# Reading a minibinder's interface with Era

The target is the GTP-binding protein Era from Rhodospirillales.

Target sequence: MAEPRVRTEFWVKAQLRLCDQAMLPAFVRRRGDSDAGVVIVKLDRMNGTSEVFVQARAGDGSRGWVRGSGEGPVLDAEAESYIRRQLSFDPDIWVLELEDPGELYVLDGPLIT

Starting minibinder: MFEEEESEESREERRERRKELLKNADAQLLPPFSVLLELFNEEKKEAISDGESEEDLRDIFSQQYEYMLNRAEYFKEYFKEEQ

Co-folded model of the target and the binder:
Amino acid sequence: MAEPRVRTEFWVKAQLRLCDQAMLPAFVRRRGDSDAGVVIVKLDRMNGTSEVFVQARAGDGSRGWVRGSGEGPVLDAEAESYIRRQLSFDPDIWVLELEDPGELYVLDGPLIT
Amino acid sequence: MFEEEESEESREERRERRKELLKNADAQLLPPFSVLLELFNEEKKEAISDGESEEDLRDIFSQQYEYMLNRAEYFKEYFKEEQ
């Protein structure tokens, strides 16, 4: 079954509203293509480390997330280098950053291995 | 802002803490319908200005709403699997 279509800007705005309700500071650091841009979510752990996740599709076409760098939290500079590299390949990418030291944010789909 | 310590917290302990916090936060399940409708109306105004038909807009809104419902179901199953 194909998943329902969602425009990226709608998805991002919905995430911002969810984060606002949960008292999670969230910021759009980079706007991408409003219809089909890929989203990178950076979870800043506020201790010098961050985790980066990128929207992706699994082999069966379903939506999920790929961990961008490392196997867990990485130094913030490493996370930023990863994001800069992704933007150099695809300028239509959105970057959403959350200040989430408590690990409260749950991705809206599974990690793709 | 107080940082939570980088501890030797096990993967299971972290899962339990997150599950408990999400129960209390409620917000990760689904934005209120009024918020989703507000977002759709903003998208609609812009799309009509660009000349898109109301029927196409109704279709995309229906799909976007279905997407959000599926995410709420994902989170419900997420909580069940962690019990």

Every structure and outcome here is a computed prediction, and none is a laboratory measurement.

## The contact faces of the helices

The binder's R71 hydrogen-bonds to the backbone of target D108, and its Y78 rests on target V106. What is your verdict on R71Q+Y78R: tighter, looser or the same? Looser, in the prediction. The variant has no reliable placement on Era, so neither swap can be singled out.

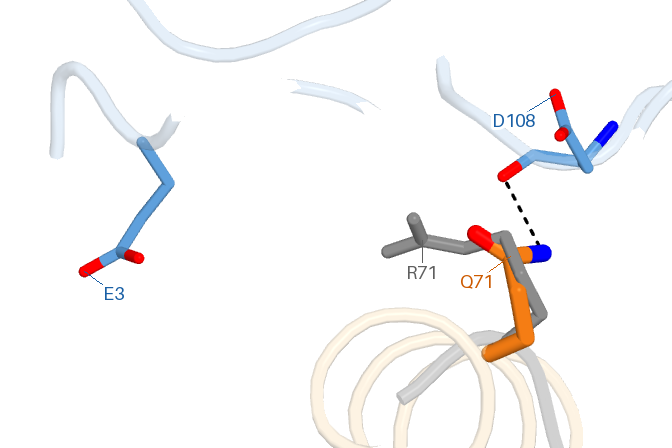
R71Q near target E3 and D108, with the old side chain gray, the new one orange and target residues blue. Each close-up shows one of several predicted models, with close polar atoms joined by dashes; only those that persist from model to model count as bonds in the text.

Is E43D+Q63A+Y78R an upgrade, given that the old residues meet target R7, R5 and V106, respectively? No, it is a predicted downgrade, with an uncertain pose. Shortening E43 might strain its salt bridge to target R7.

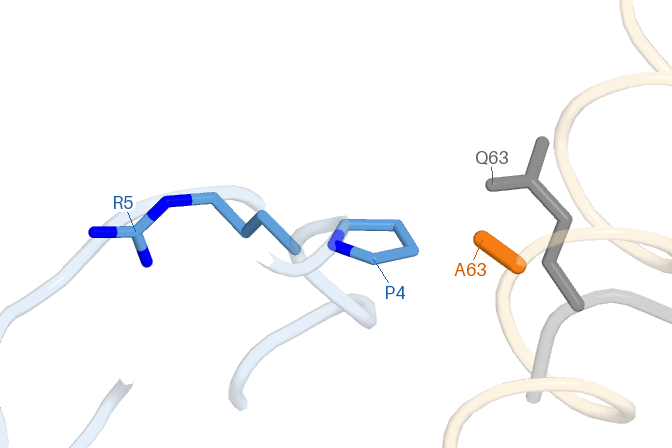
Q63A beside target P4 and R5.

Binder L39 lies against target F10, K13 and A14, while binder Y67 hydrogen-bonds to target W11 and D108. Is L39F+Y67L a poorer binder? Yes, it is modelled as poorer. Its contacts are unresolved, but leucine cannot replace tyrosine's hydroxyl, and phenylalanine may crowd position 39.

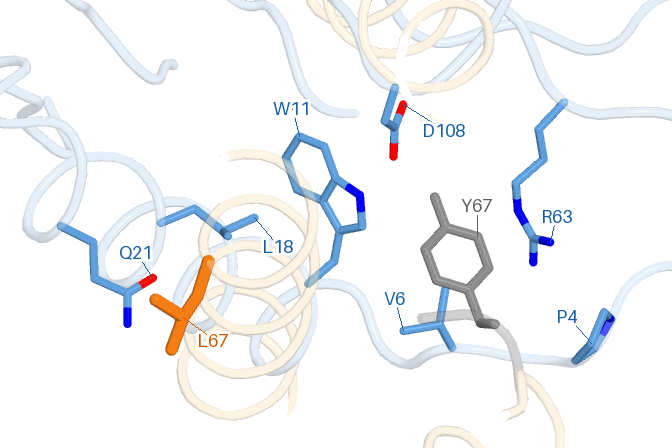
Y67L laid onto the earlier pose, with target V6, W11, R63 and D108.

Binder A27 grazes target L18, Q64 meets target V6, F10 and the R7 backbone, and Y74 covers target D108 to P110. Does A27V+Q64L+Y74F tighten binding, loosen it or leave it alone? Predicted binding loosens. No dependable pose emerges, though losing Q64's hydrogen-bonding amide is a possible cost.

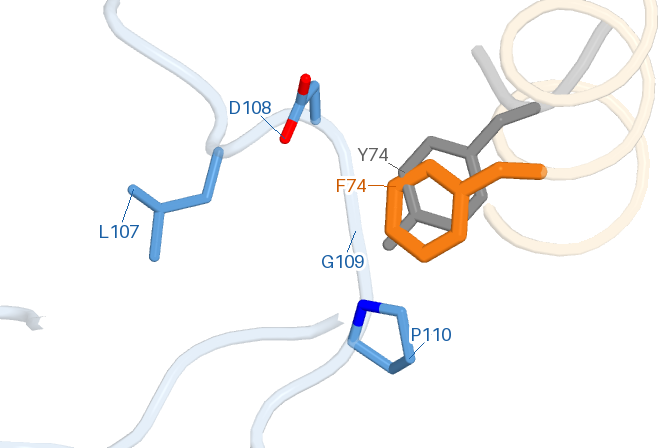
Y74F beside target L107, D108, G109 and P110.

Would L30V+L39P+R71M be an upgrade? These positions brush target L18, cover target F10 and hold target D108, respectively. The computed answer is a downgrade, without a clear binding mode. Proline lacks a backbone amide hydrogen and may disrupt the binder's second helix.

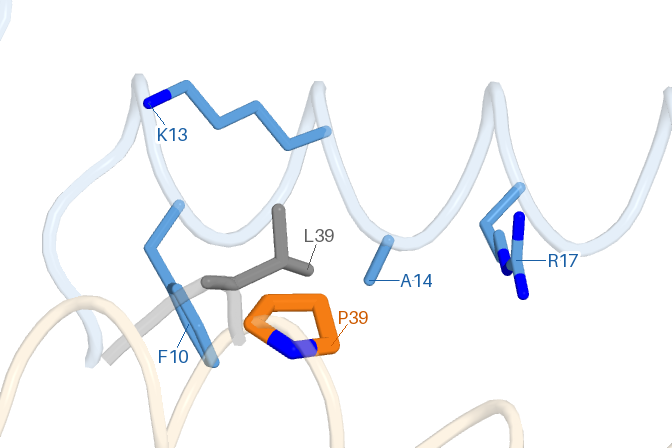
L39P facing target F10, K13, A14 and R17.

Binder A27 only skims target L18 and Q21, and E66 leans on target P4. Does A27L+E66R make a poorer binder? Yes, by prediction. With the placement in doubt, we cannot separate added bulk from reversed charge.

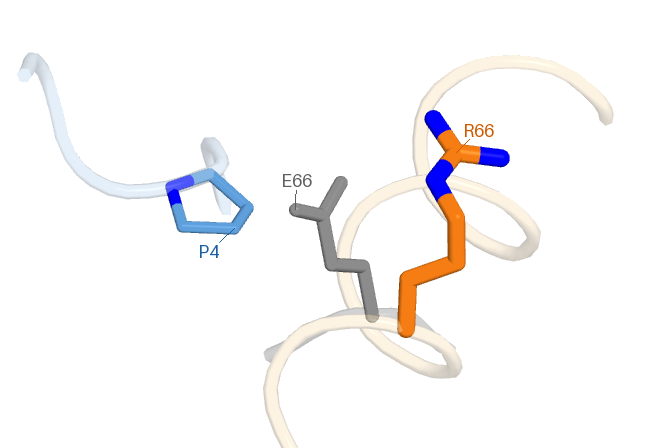
E66R overlaid on the earlier pose, near target P4.

What is your call on Q64L+F75Y, where Q64 bonds to the backbone of target R7 and F75 lies along target V106 to D108? Binding is expected to be looser. The geometry is unsettled, but removing an amide or burying a new hydroxyl could each be costly.

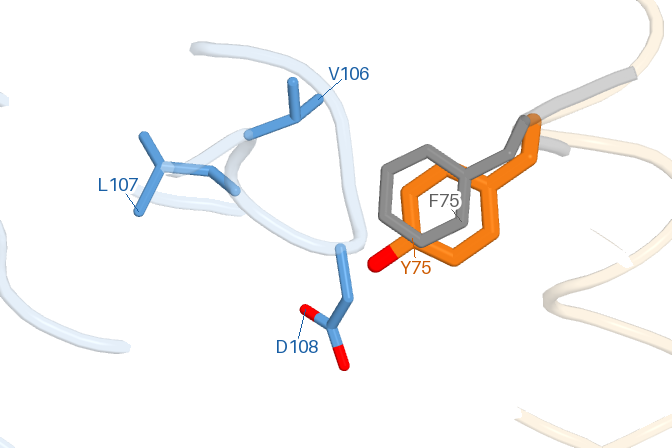
F75Y against target V106, L107 and D108.

Binder L36 hardly reaches target F10, and E38 forms a salt bridge with target R17. Is L36V+E38Y an upgrade? No, it is a modelled downgrade, with no trustworthy pose. Giving up a charge pair while shortening a hydrophobic side chain may explain it.

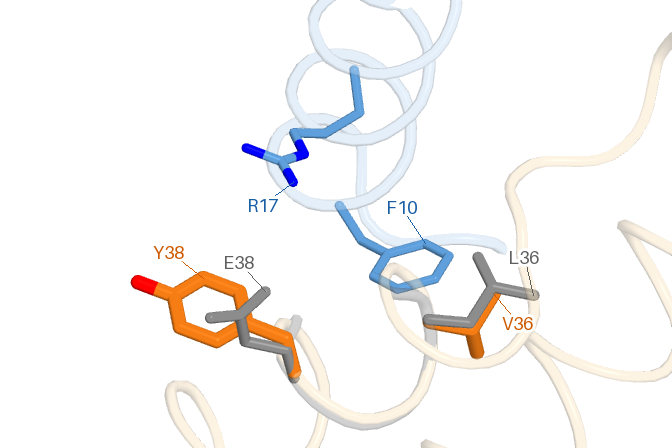
E38Y and L36V with target F10 and R17.

Is A27V+Q64L+E66A poorer than the running best, whose residues there skim target L18, meet target F10 and touch target P4? Yes, it is predicted to be poorer, and its contacts cannot be read. Every variant containing Q64L has lost ground, which casts suspicion on that swap without isolating it.

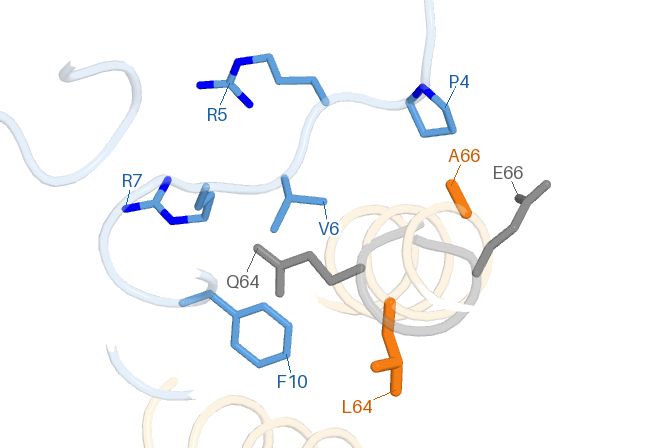
Q64L and E66A among target P4, V6, R7 and F10.

Binder R14 pairs with target E103, and L36 sits at the edge of target F10. Does R14L+L36K bind more tightly, more loosely or the same? More loosely, as computed. The pose is uncertain, but a lost salt bridge and a charge beside an aromatic patch are both plausible penalties.

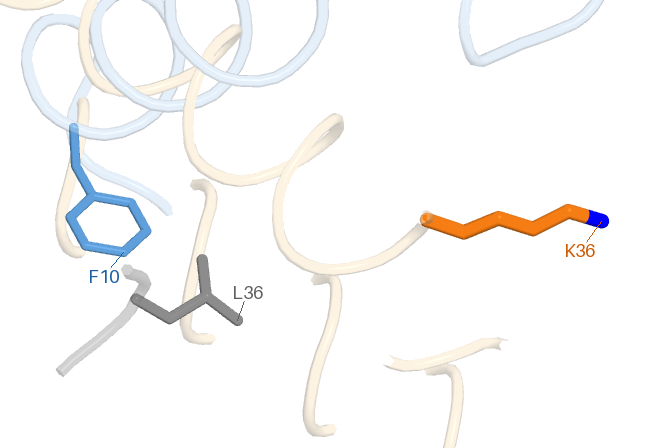
L36K laid onto the earlier pose, beside target F10.

## The first helix and its loop

Binder L22 and Q28 make only glancing contact with target V106 and L18, respectively. Is L22M+Q28R an upgrade? Yes, it is a predicted upgrade, and both swaps enter the running best. R28 now rests on target A22 and M22 has no steady partner, while binder R18 and P32 loosen their contacts with target V106 and Q21. Arginine's longer reach may help, though the swaps are not tested apart.

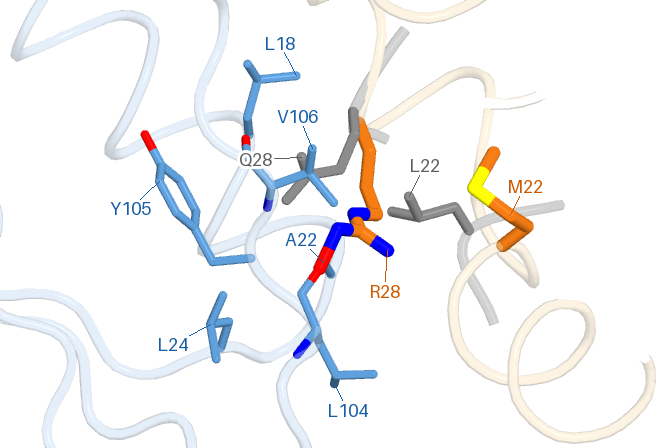
Q28R and L22M with target L18, A22, L104 and V106.

## The second and third helices

Binder L39 and Q64 both touch target F10, and E42 pairs with target K13. Is L39F+E42S+Q64K poorer than the running best? Yes, far poorer in the prediction, with no credible placement. Removing an acid and adding lysine may suit this surface badly, since target R7 and K13 are already positive.

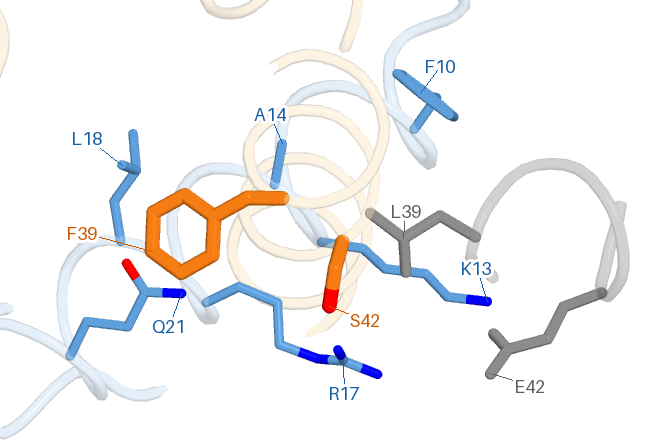
L39F and E42S overlaid on the earlier pose, with target F10, K13, A14 and R17.

Binder F61 has no lasting target contact, while F79 touches target V106. Your verdict on F61Y+F79Y? Predicted binding is looser. The pose is too uncertain to show why two added hydroxyls should matter.

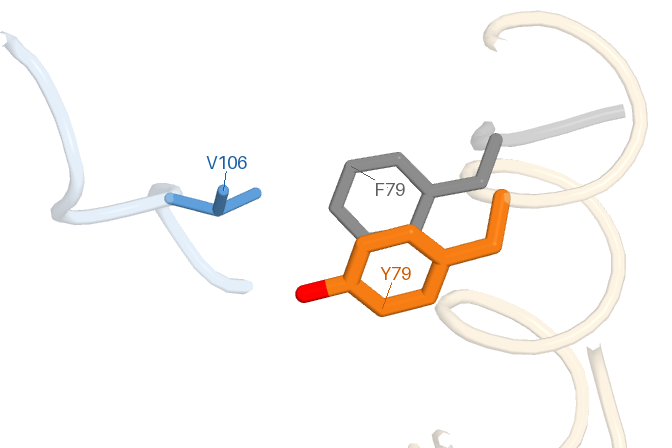
F79Y next to target V106.

Binder P32 now just brushes target Q21, M68 covers target F10 and A14, and Y74 lies on target D108 to P110, bonding to the G109 backbone. Is P32E+M68I+Y74F an upgrade? Yes, a large predicted upgrade, and all three swaps carry forward.

The binder shifts, setting E32 against target L18, I68 against target F10 and F74 against target V106. Binder L36 gains target A14 and L18, and V35 gains target Q21, although the earlier salt bridges of E38 and E42 are lost. Replacing proline may let the second helix settle into better hydrophobic packing. No swap earns the credit alone, and Y74F has already appeared in a losing variant.

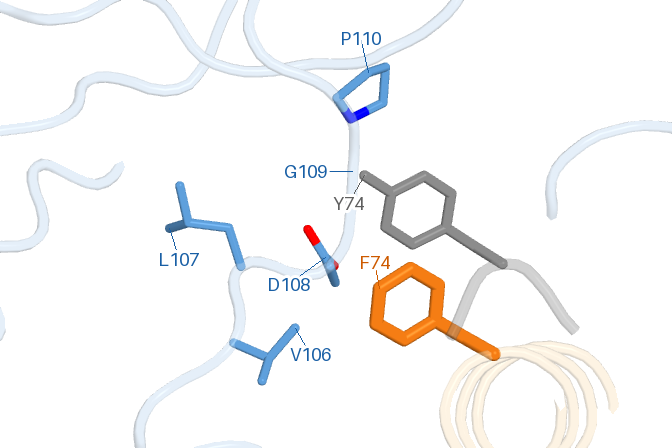
Y74F with target V106, L107, D108, G109 and P110.

Binder S34 has no steady partner, while F74 and Y78 share target V106. Does S34K+F74V+Y78R make a poorer binder? No, it is modelled as equivalent, so the running best stays. V74 and R78 both keep that contact, and R78 adds hydrogen bonds to the backbone of target E103 and L104. In this pose, neither position seems to need a ring.

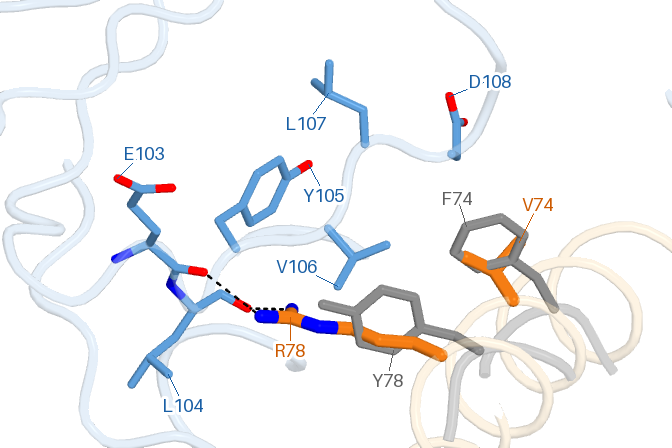
Y78R and F74V near target E103, L104 and V106.

Binder V35 touches target R17 and Q21, Q64 touches target F10, and Y67 hydrogen-bonds to target W11, Q15 and D108. Is binding with V35I+Q64V+Y67H tighter, looser or the same? Far looser, as computed. H67 keeps only target V6, I35 reaches target A14 and L18, and the pose shifts, taking binder L36 off target L18. Losing tyrosine's hydrogen bonds is a likely cost, perhaps compounded by crowding at position 35.

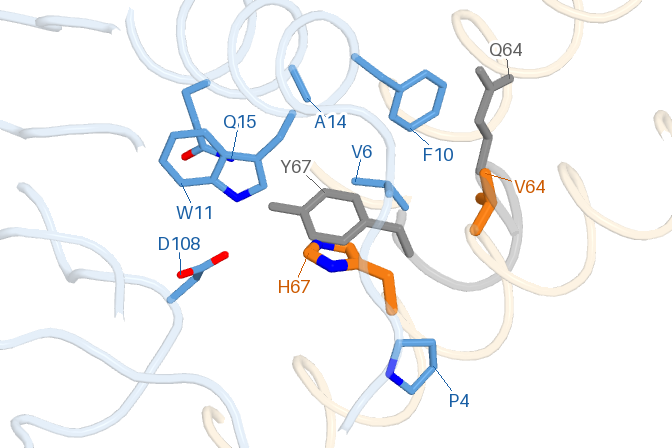
Y67H and Q64V among target V6, F10, W11, Q15 and D108.

Would P31L+V35I improve on the running best, where both old residues meet target Q21 and V35 also meets target R17? No, it is a large predicted downgrade. Both new side chains reach target L18 as the binder shifts. Binder L36 loses target A14 and L18, and E43 loses its salt bridge to target K13. Both V35I variants thus suggest that extra bulk here displaces L36.

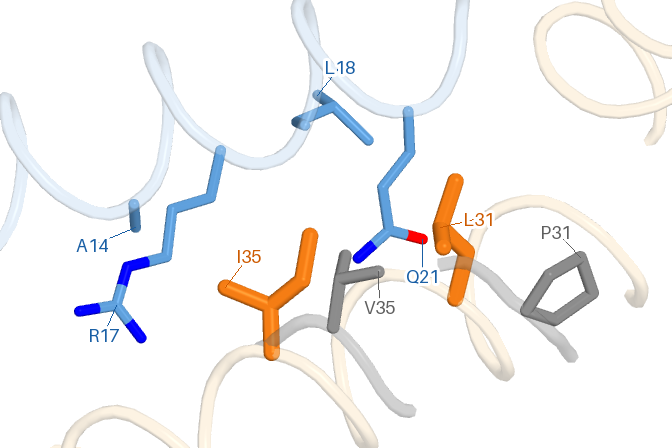
V35I and P31L facing target A14, R17, L18 and Q21.

## Around target P4 and L18

Binder K23 makes no steady contact, while Q63 touches target P4 and bonds to the backbone of target R5. Is K23Q+Q63A a poorer binder? No, it is predicted to be equivalent, and it is not kept. A63 scarcely reaches Era, and binder Y67 trades its bonds to target W11 and D108 for packing against target F10 and A14. The new packing may offset the losses.

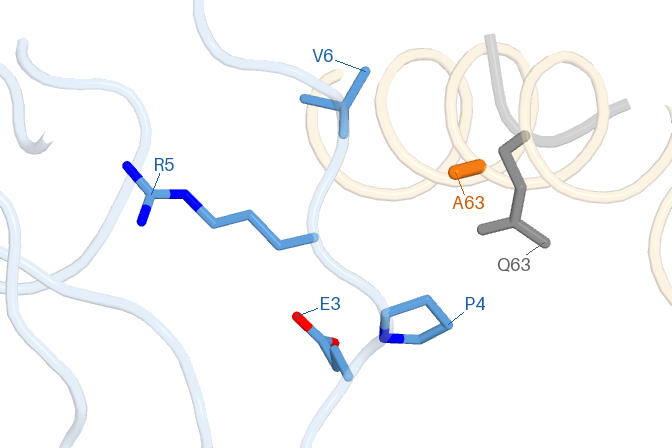
Q63A beside target E3, P4, R5 and V6.

Binder V35 meets target R17 and Q21, and F75 now rests on target L18. What is your verdict on V35A+F75M? Expected binding is about the same, leaving the running best unchanged. A35 retains target Q21 and M75 retains target L18, suggesting that a small residue and a flexible hydrophobic one suffice.

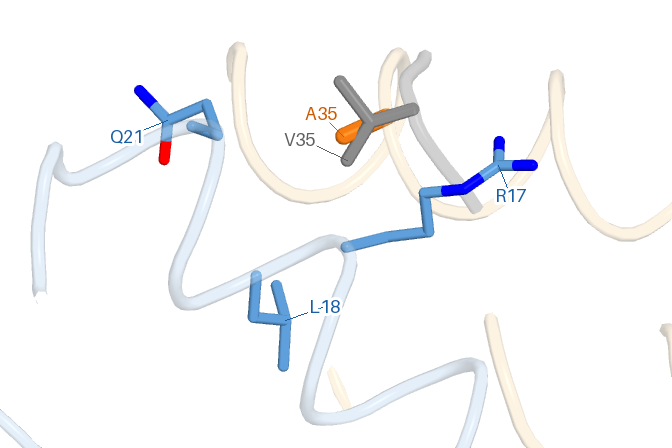
V35A with target R17, L18 and Q21.

## The whole interface

The best design overall carries L22M+Q28R+P32E+M68I+Y74F. It is predicted to bind far better than the start, with a confidently modelled interface.

Final sequence: MFEEEESEESREERRERRKELMKNADARLLPEFSVLLELFNEEKKEAISDGESEEDLRDIFSQQYEYILNRAEFFKEYFKEEQ

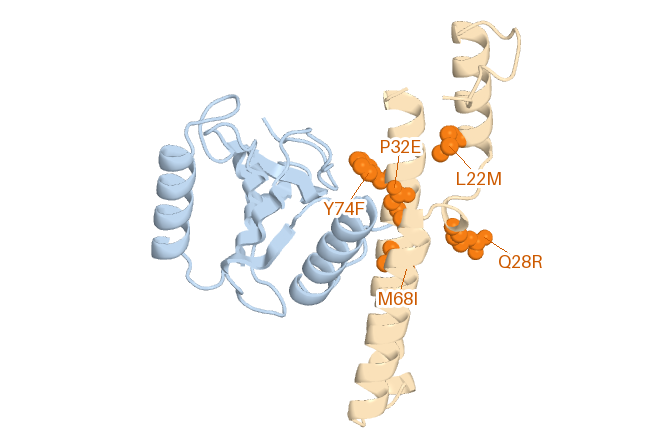
The final complex, with Era pale blue, the binder pale orange and side chains that differ from the start as orange spheres.

So what does Era want from a binder? The predictions favor hydrophobic side chains over its F10, A14 and L18, supplied by binder L36, L39, I68 and either phenylalanine or methionine at 75. They favor tyrosine at binder position 67 for both packing and hydrogen bonding, glutamine at 64, and arginine at 71 beside target V106 and D108. Acidic binder residues at 42 and 43 complement target R17 and K13.

Binder positions 63, 74 and 78 appear more forgiving in the final pose. The predictions argue against added bulk at 31 and 35, lysine at 36 or 64, proline or phenylalanine at 39, and leucine or histidine at 67. Because every variant combines swaps, each of these preferences remains an inference.